# Binding at the exposed strand of a bacterial SseB N-terminal domain protein

A phenylalanine on an exposed β-strand marked the centre of the site, presenting its ring beside a stretch of backbone available for pairing with another strand. The target was a bacterial SseB protein N-terminal domain-containing protein, possibly represented here by a single domain, and the binder was a 93-residue minibinder. All structures and changes in binding described here were predicted by computation, not measured.

Target sequence: MDVMEVAQVLANAHRAEDPATTAVYLASDPRGSEVRLVEVSASVESTGEVLPFRFRSSPEKGVPLESVVVLLSEDEWRRVQAGELHLPDGWGSPEALRPVV

Starting binder sequence: QRYFEVVTEDGVVTATLTNDPDEAEIVLDLTQEEPTVTLFRPSDPGKAKVLPASDLESLDDDILREVFDPNNPAIFGNLDQIKRILLMLYRAR

Backbone model:
């Protein structure tokens, strides 16, 4: 399963949990070692810190790659696009993010 | 950089706040007929709190203050994110 297909599976799971999800993006990983998602939700309150959730692979969950999720409020997403808040190092620019439908 | 490391092993999900002195820990135990969530600080284990996992939706800052340092912005600034991640895992079981 390629990285976008894994991202779509994960995004569907996250959208099912949070119907207020307004966007999901796949971020760059030059090493190809993990699936990196940026998720934006209208129901999440703003914070001041980008806090990644790093998932270790587990046979019980059926995900073959490690995934890292950054879940943002809409305000935090605007700040990332404006350069006022930064995604984790190596995730690329916000303009390079690939939408996950 | 602080992050939550989420490890699932044998039906137990452990979310650990990494690169943070509190090392706050949340354990979702899916192995039981009535799954539980445990809020835990290794440095103060006597304050550990066990809740039914069905209470995850009602988790709030007041419950977290019983266990975690109220001045920890990774916890108290990210409650919604923490809840959403744990609920997703609980509901996917």

The central phenylalanine was target F53. In the starting model, the binder's first strand paired with the target backbone through binder F4 and V6, which hydrogen-bonded to target P52, R54 and R56. The binder's second helix lay alongside, running from target V44 and L51, across F53 and F55, to H14, E17 and D18. Every replacement was made in the binder, and each design was compared with the running best, initially the starting sequence.

## Around the target's exposed strand

The first design, G77A, ranked far worse. Position 77 lay in the binder's second helix, and the alanine, like the glycine, only grazed target T47. Nearby, binder A74 lost contact with target L51, and binder D80 lost both its contact with V44 and its hydrogen bond to the E45 backbone. The added methyl group may have disturbed the seating of the helix in this particular sequence, although its own contacts offered little explanation.

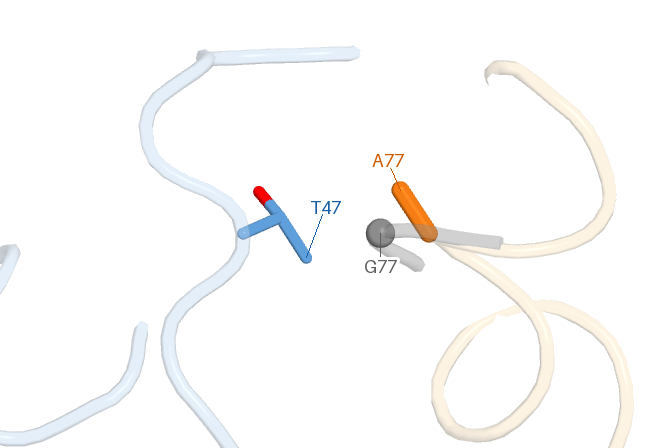
G77A beside target T47, with the old side chain in gray, the new one in orange and target residues in blue. The close-ups each come from a single predicted structure, whose polar contacts are dashed; the text follows the consensus of the predictions, so the two can differ.

With Y3D, the modelled interface deteriorated sharply. The tyrosine, in the loop preceding the binder's first strand, had rested against target P52 and R54. Aspartate kept no persistent contact, and the binder adopted a different pose. A broad ring can cover both a proline and the long side chain of an arginine, and a short carboxylate was apparently no substitute, even with a positive charge nearby.

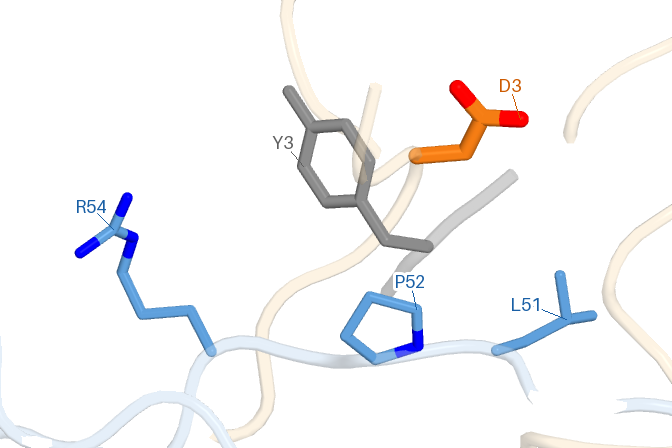
Y3D with target L51, P52 and R54.

Q81Y was predicted to impair binding severely. The glutamine had projected from the second helix against target V44, F53 and L71, hydrogen-bonding to the L71 backbone. No reliable placement was obtained for the tyrosine variant, so its contacts could not be read. A rigid ring may have been unable to enter a space that suited a flexible, polar side chain.

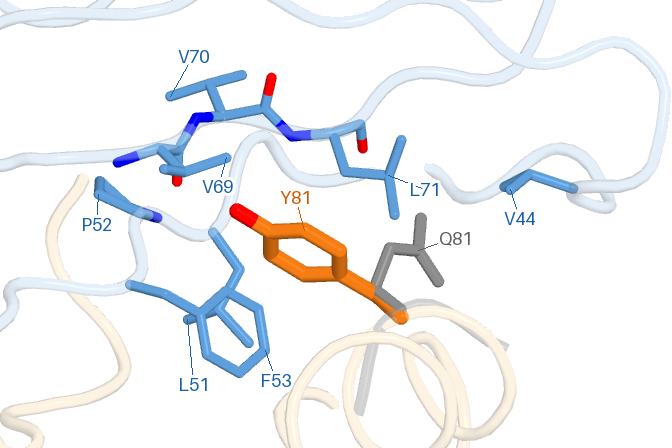
Q81Y, laid onto the earlier design's pose, among target V44, F53, L71 and their neighbours.

## Along the binder's second helix

M88R ranked better and became the running best. Methionine, toward the far end of the helix, had lain against target A13, H14 and E17. Arginine stayed against H14 and E17, hydrogen-bonded to H14, and formed salt bridges with D18 and E39. Its long stem and charged tip probably suited this acidic patch by preserving side-chain contact while engaging the carboxylates. Elsewhere, binder V6 gained contact with target F53, while binder Q81 lost its hydrogen bond to L71.

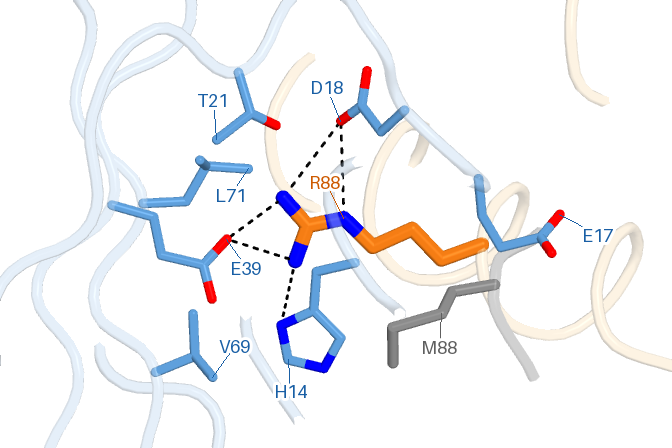
M88R among target H14, E17, D18, T21 and E39.

The next design combined L17I and D80P, and it ranked far worse. Binder L17, in the second strand, had only brushed target L51, and isoleucine made no lasting contact. Binder D80 had touched target V44 and hydrogen-bonded to the E45 backbone, whereas proline merely skimmed T47. The pose shifted, and the backbone hydrogen bond between binder F4 and target P52 disappeared. Proline's constrained backbone and lack of a polar group made it a plausible cause, but the replacements were not tested separately.

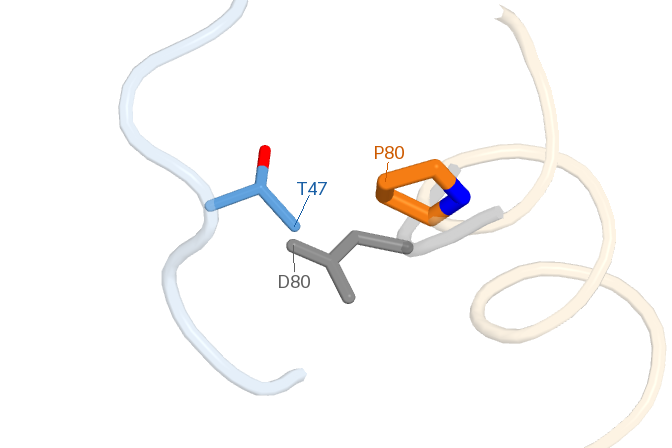
D80P near target T47, with the old binder laid onto the new pose.

Q81R was predicted to strengthen binding and joined M88R in the running best. Arginine retained the glutamine's contacts with target V44, F53 and L71, added V50, restored the hydrogen bond to the L71 backbone and formed a salt bridge with E76. Binder N78 also gained hydrogen bonds to the backbone of target E49 and L51. Unlike tyrosine, arginine could presumably thread between the hydrophobic side chains and deliver a positive charge beyond them.

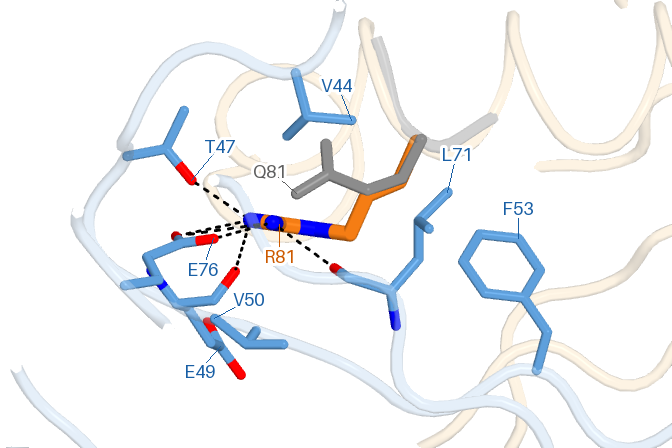
Q81R with target V44, V50, F53, L71 and E76.

The modelled interface deteriorated with I85W. Isoleucine, in the middle of the helix, had sat against target F53 and F55, and tryptophan reached these as well as H14 and V69. However, binder D80 and R81 lost contact with target V44, and binder R84 with L71. The bulky ring appeared to widen its own footprint at the expense of the neighbouring helix positions.

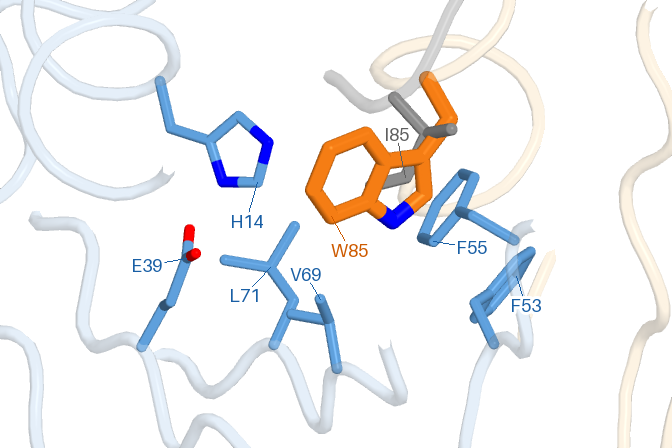
I85W among target H14, F53, F55 and V69.

## The rim and the aromatic patch

Y3Q ranked worse than the running best. Glutamine preserved the tyrosine's contact with target P52 but not that with R54. Farther away, binder N78 exchanged its hydrogen bonds to the target backbone for one to the E49 side chain. Together with the aspartate result, this suggested that position 3 benefited from a ring broad enough to span P52 and R54.

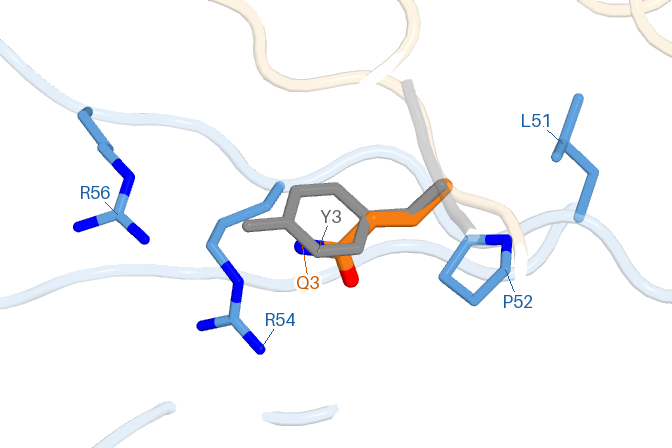
Y3Q beside target P52 and R54.

G77K was predicted to weaken binding. In the running best, the backbone of binder G77 had hydrogen-bonded to target T47, and lysine replaced this bond with a side-chain contact. Binder N78 lost its bonds to the E49 and L51 backbone, and binder D80 drew away from target V44. Despite the acidic residues in this target loop, lysine formed no salt bridge, and its length may have hindered a close approach.

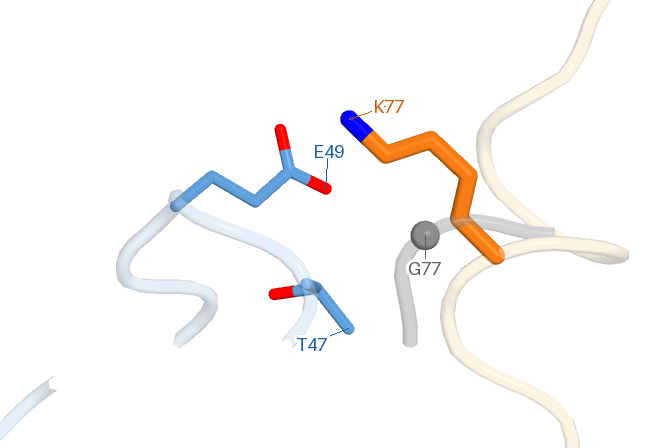
G77K beside target T47 and E49.

A design carrying E25V and I85W also ranked worse. Position 25, in the binder's third strand, had no sustained contact with the target as either glutamate or valine. Tryptophan again extended from target F53 and F55 to H14 and V69, while binder R88 lost its hydrogen bond to H14 and its close contact with D18. The result resembled that of I85W alone, with no sign that the valine compensated.

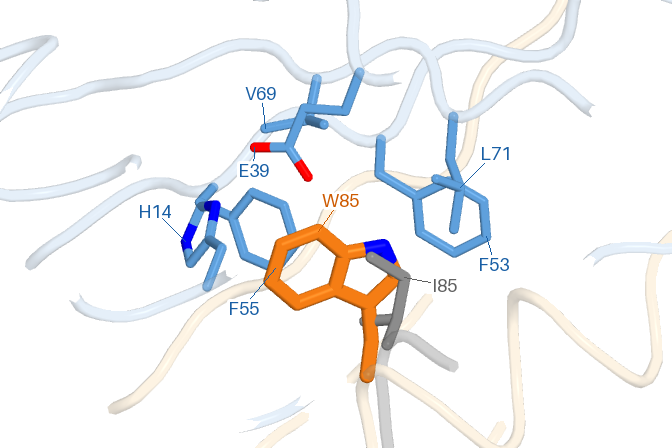
I85W, made together with E25V, among target H14, F53, F55 and V69.

When A15L and G77A were introduced together, the modelled interface improved, and both were carried into the running best. Binder A15, in the second strand, had made no stable contact, but leucine reached target F53, adding nonpolar surface against the ring. Alanine at 77 kept the backbone hydrogen bond to target T47 and touched E49, although binder N78 lost its side-chain packing with L51.

Neither replacement could be credited individually. G77A had fared very poorly in the starting sequence, but here it was accompanied by L15, R81 and R88 in the binder, so its effect may have depended on those surroundings.

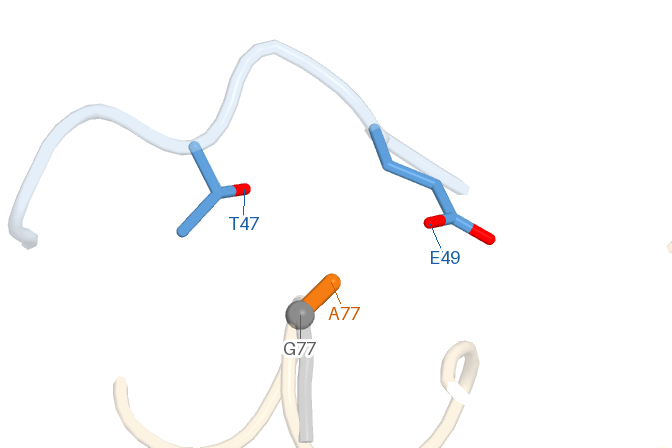
G77A, made together with A15L, beside target T47 and E49.

## The paired strands and the adjoining helix

E5R left the ranking essentially unchanged and was not retained. The glutamate, in the binder's first strand, had lain along target R56 and formed a salt bridge with it, whereas arginine made only glancing contact with R54. That salt bridge evidently contributed little, perhaps because water competes effectively for charges at the surface.

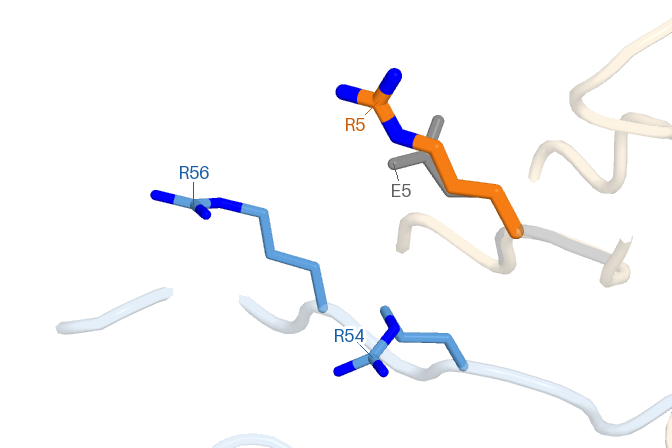
E5R near target R54 and R56.

The combination of R81D and R88M was predicted to weaken binding greatly. Aspartate at 81 touched target F53 and hydrogen-bonded to S46, but gave up the arginine's interactions with V44, T47, V50, L71 and E76. Methionine at 88 remained against target H14 and E17 without the salt bridges to D18 and E39 or the hydrogen bonds to H14 and T21. The loss could not be apportioned, but it agreed with the earlier gains from each arginine.

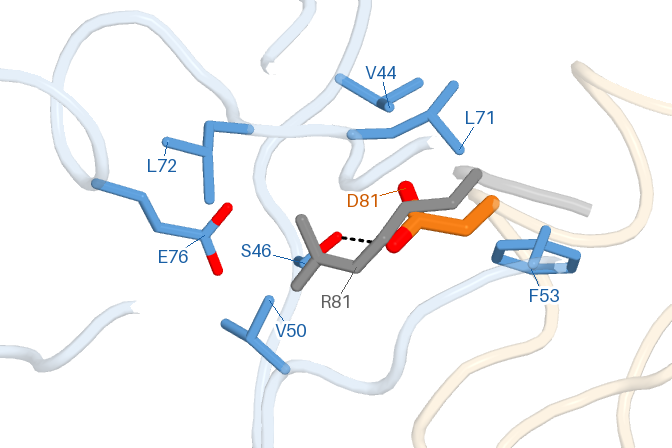
R81D, made together with R88M, with target V44, S46, F53, L71 and E76.

I85P ranked worse. Proline kept the isoleucine's contact with target F55 but no longer reached F53, and binder V6 also lost contact with that ring. Proline lacks the backbone hydrogen needed within a helix and may have distorted it as well. With tryptophan also disfavoured, position 85 seemed best served by a medium-sized hydrophobic side chain compatible with a helix.

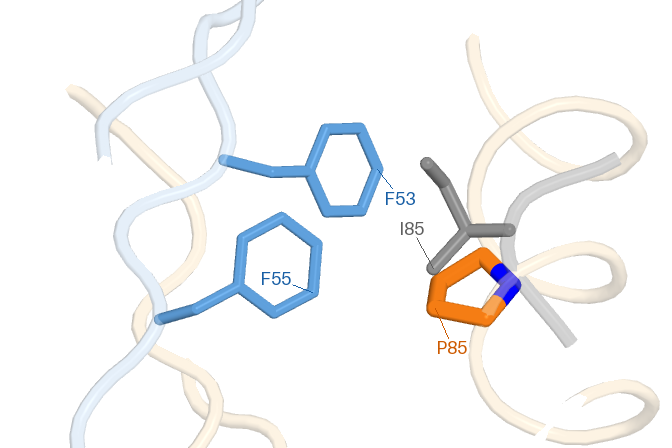
I85P beside target F53 and F55.

V6Y was predicted to impair binding. Tyrosine preserved the valine's backbone hydrogen bonds to target R54 and R56 and its contacts with F53 and F55, and it added contact with R54. These contacts did not explain the decline. One possibility was that a compact, β-branched residue fitted more comfortably beside the phenylalanines than another ring.

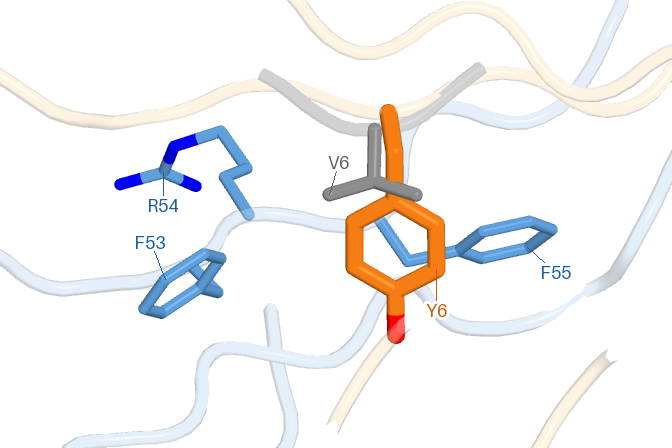
V6Y with target F53, R54 and F55.

With E9D and A92F together, the modelled interface deteriorated. Neither acidic residue at binder position 9 engaged the target consistently, and phenylalanine at the end of the second helix touched target E17, as alanine had. The losses lay at the opposite end of that helix, where binder A77 left target E49, N78 lost its bond to the L51 backbone, and D80 left V44. The larger ring may have tilted the helix, but its effect was not isolated.

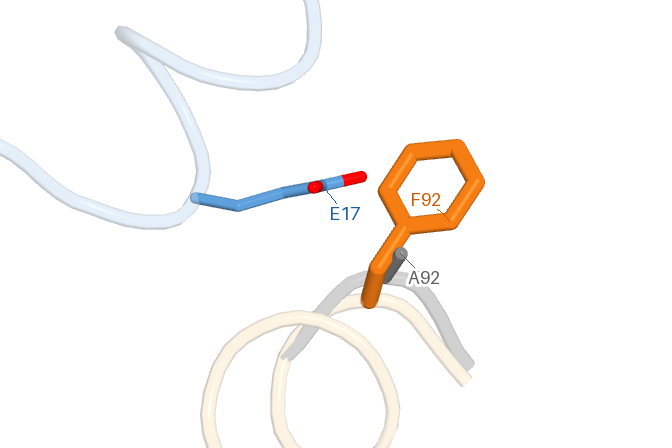
A92F, made together with E9D, beside target E17.

The N78I design ranked worse. Asparagine had hydrogen-bonded to the backbone of target E49 and L51, and isoleucine could only rest against those residues. Binder L15 also lost contact with target F53, and binder R81 with T47 and V50. Exposed backbone groups need polar partners, and the amide probably both satisfied them and helped position its neighbours.

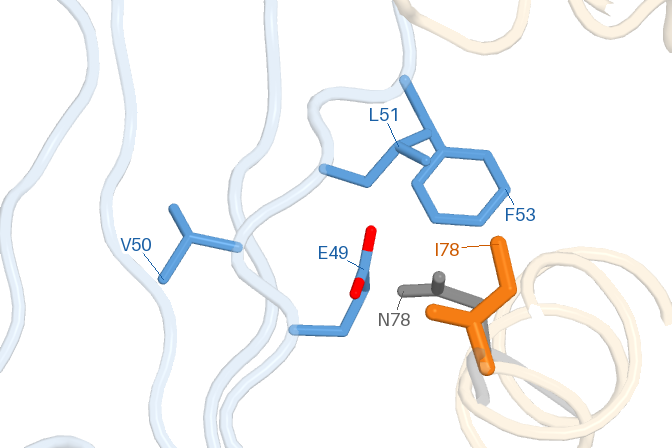
N78I with target E49, V50, L51 and F53.

## The end of the binder's first strand

E9F was predicted to make no appreciable difference to binding and was not kept. Where glutamate had lacked a regular partner, phenylalanine touched target S58, and binder T8 gained a backbone hydrogen bond to the same residue. These peripheral additions brought no evident benefit, perhaps because a small polar serine offered the ring little hydrophobic surface.

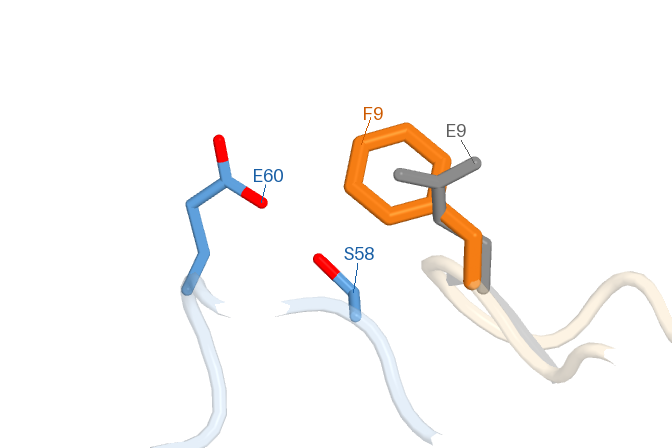
E9F near target S58 and E60.

T8S ranked about level with the running best, which stayed in place. Threonine had lightly touched target S57, and serine was similarly loose against R56 and S57. The methyl group that distinguishes them appeared to do little at this margin of the interface.

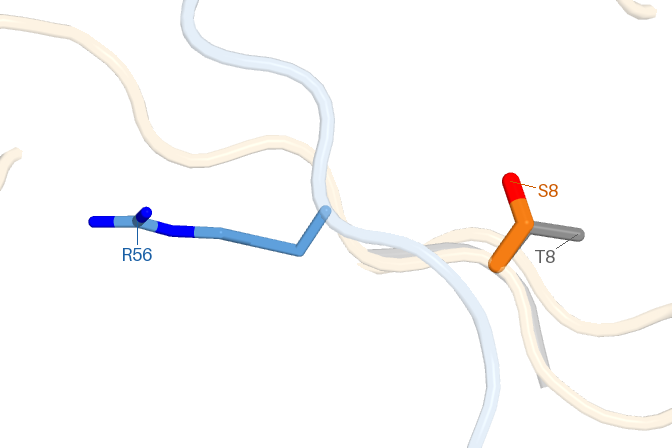
T8S near target R56.

## The assembled interface

The best design overall carried A15L, G77A, Q81R and M88R. It ranked far better than the starting binder, and its interface was predicted with confidence.

Final binder sequence: QRYFEVVTEDGVVTLTLTNDPDEAEIVLDLTQEEPTVTLFRPSDPGKAKVLPASDLESLDDDILREVFDPNNPAIFANLDRIKRILLRLYRAR

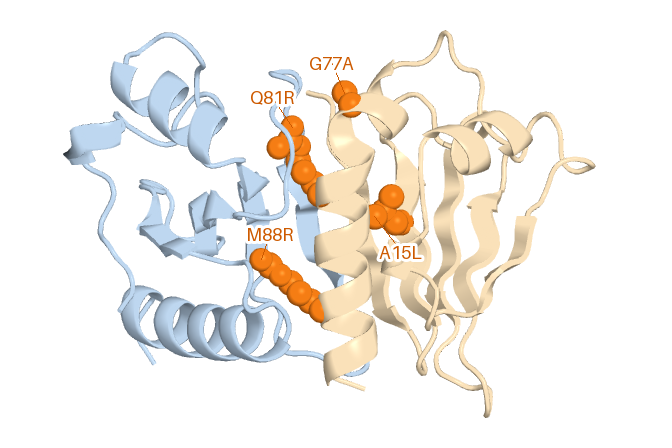
The whole final complex, with the target in pale blue, the binder in pale orange and the side chains that differ from the start as orange spheres.

The predictions favoured a binder that paired with the target's P52–R56 strand through F4 and V6 and surrounded target F53 and F55 with hydrophobic side chains of moderate size. Valine at binder position 6 and isoleucine at 85 were preferred to the alternatives tried, and binder F4, L15 and I82 also met F53. Tyrosine at binder position 3 was favoured for covering target P52 and R54.

Along the helix, the clearest predicted gains came from arginines at binder positions 81 and 88, the former reaching target E76 and the latter D18 and E39. Position 78 favoured an amide able to bond to the target backbone. Position 77 appeared to need a small residue, with alanine succeeding only alongside L15 in a binder that already carried both arginines. Binder positions 5, 8 and 9 tolerated the single replacements tried.

The predictions argued against bulky rings at binder positions 6, 81 and 85, proline at 85, lysine at 77, isoleucine at 78 and smaller polar residues at 3. Proline at 80, aspartate at 81 and phenylalanine at 92 were also suspect, although each was tested only in combination. Overall, the models favoured close-fitting hydrophobic residues over the target's phenylalanines, flanked by long, positively charged side chains that reached its acidic groups.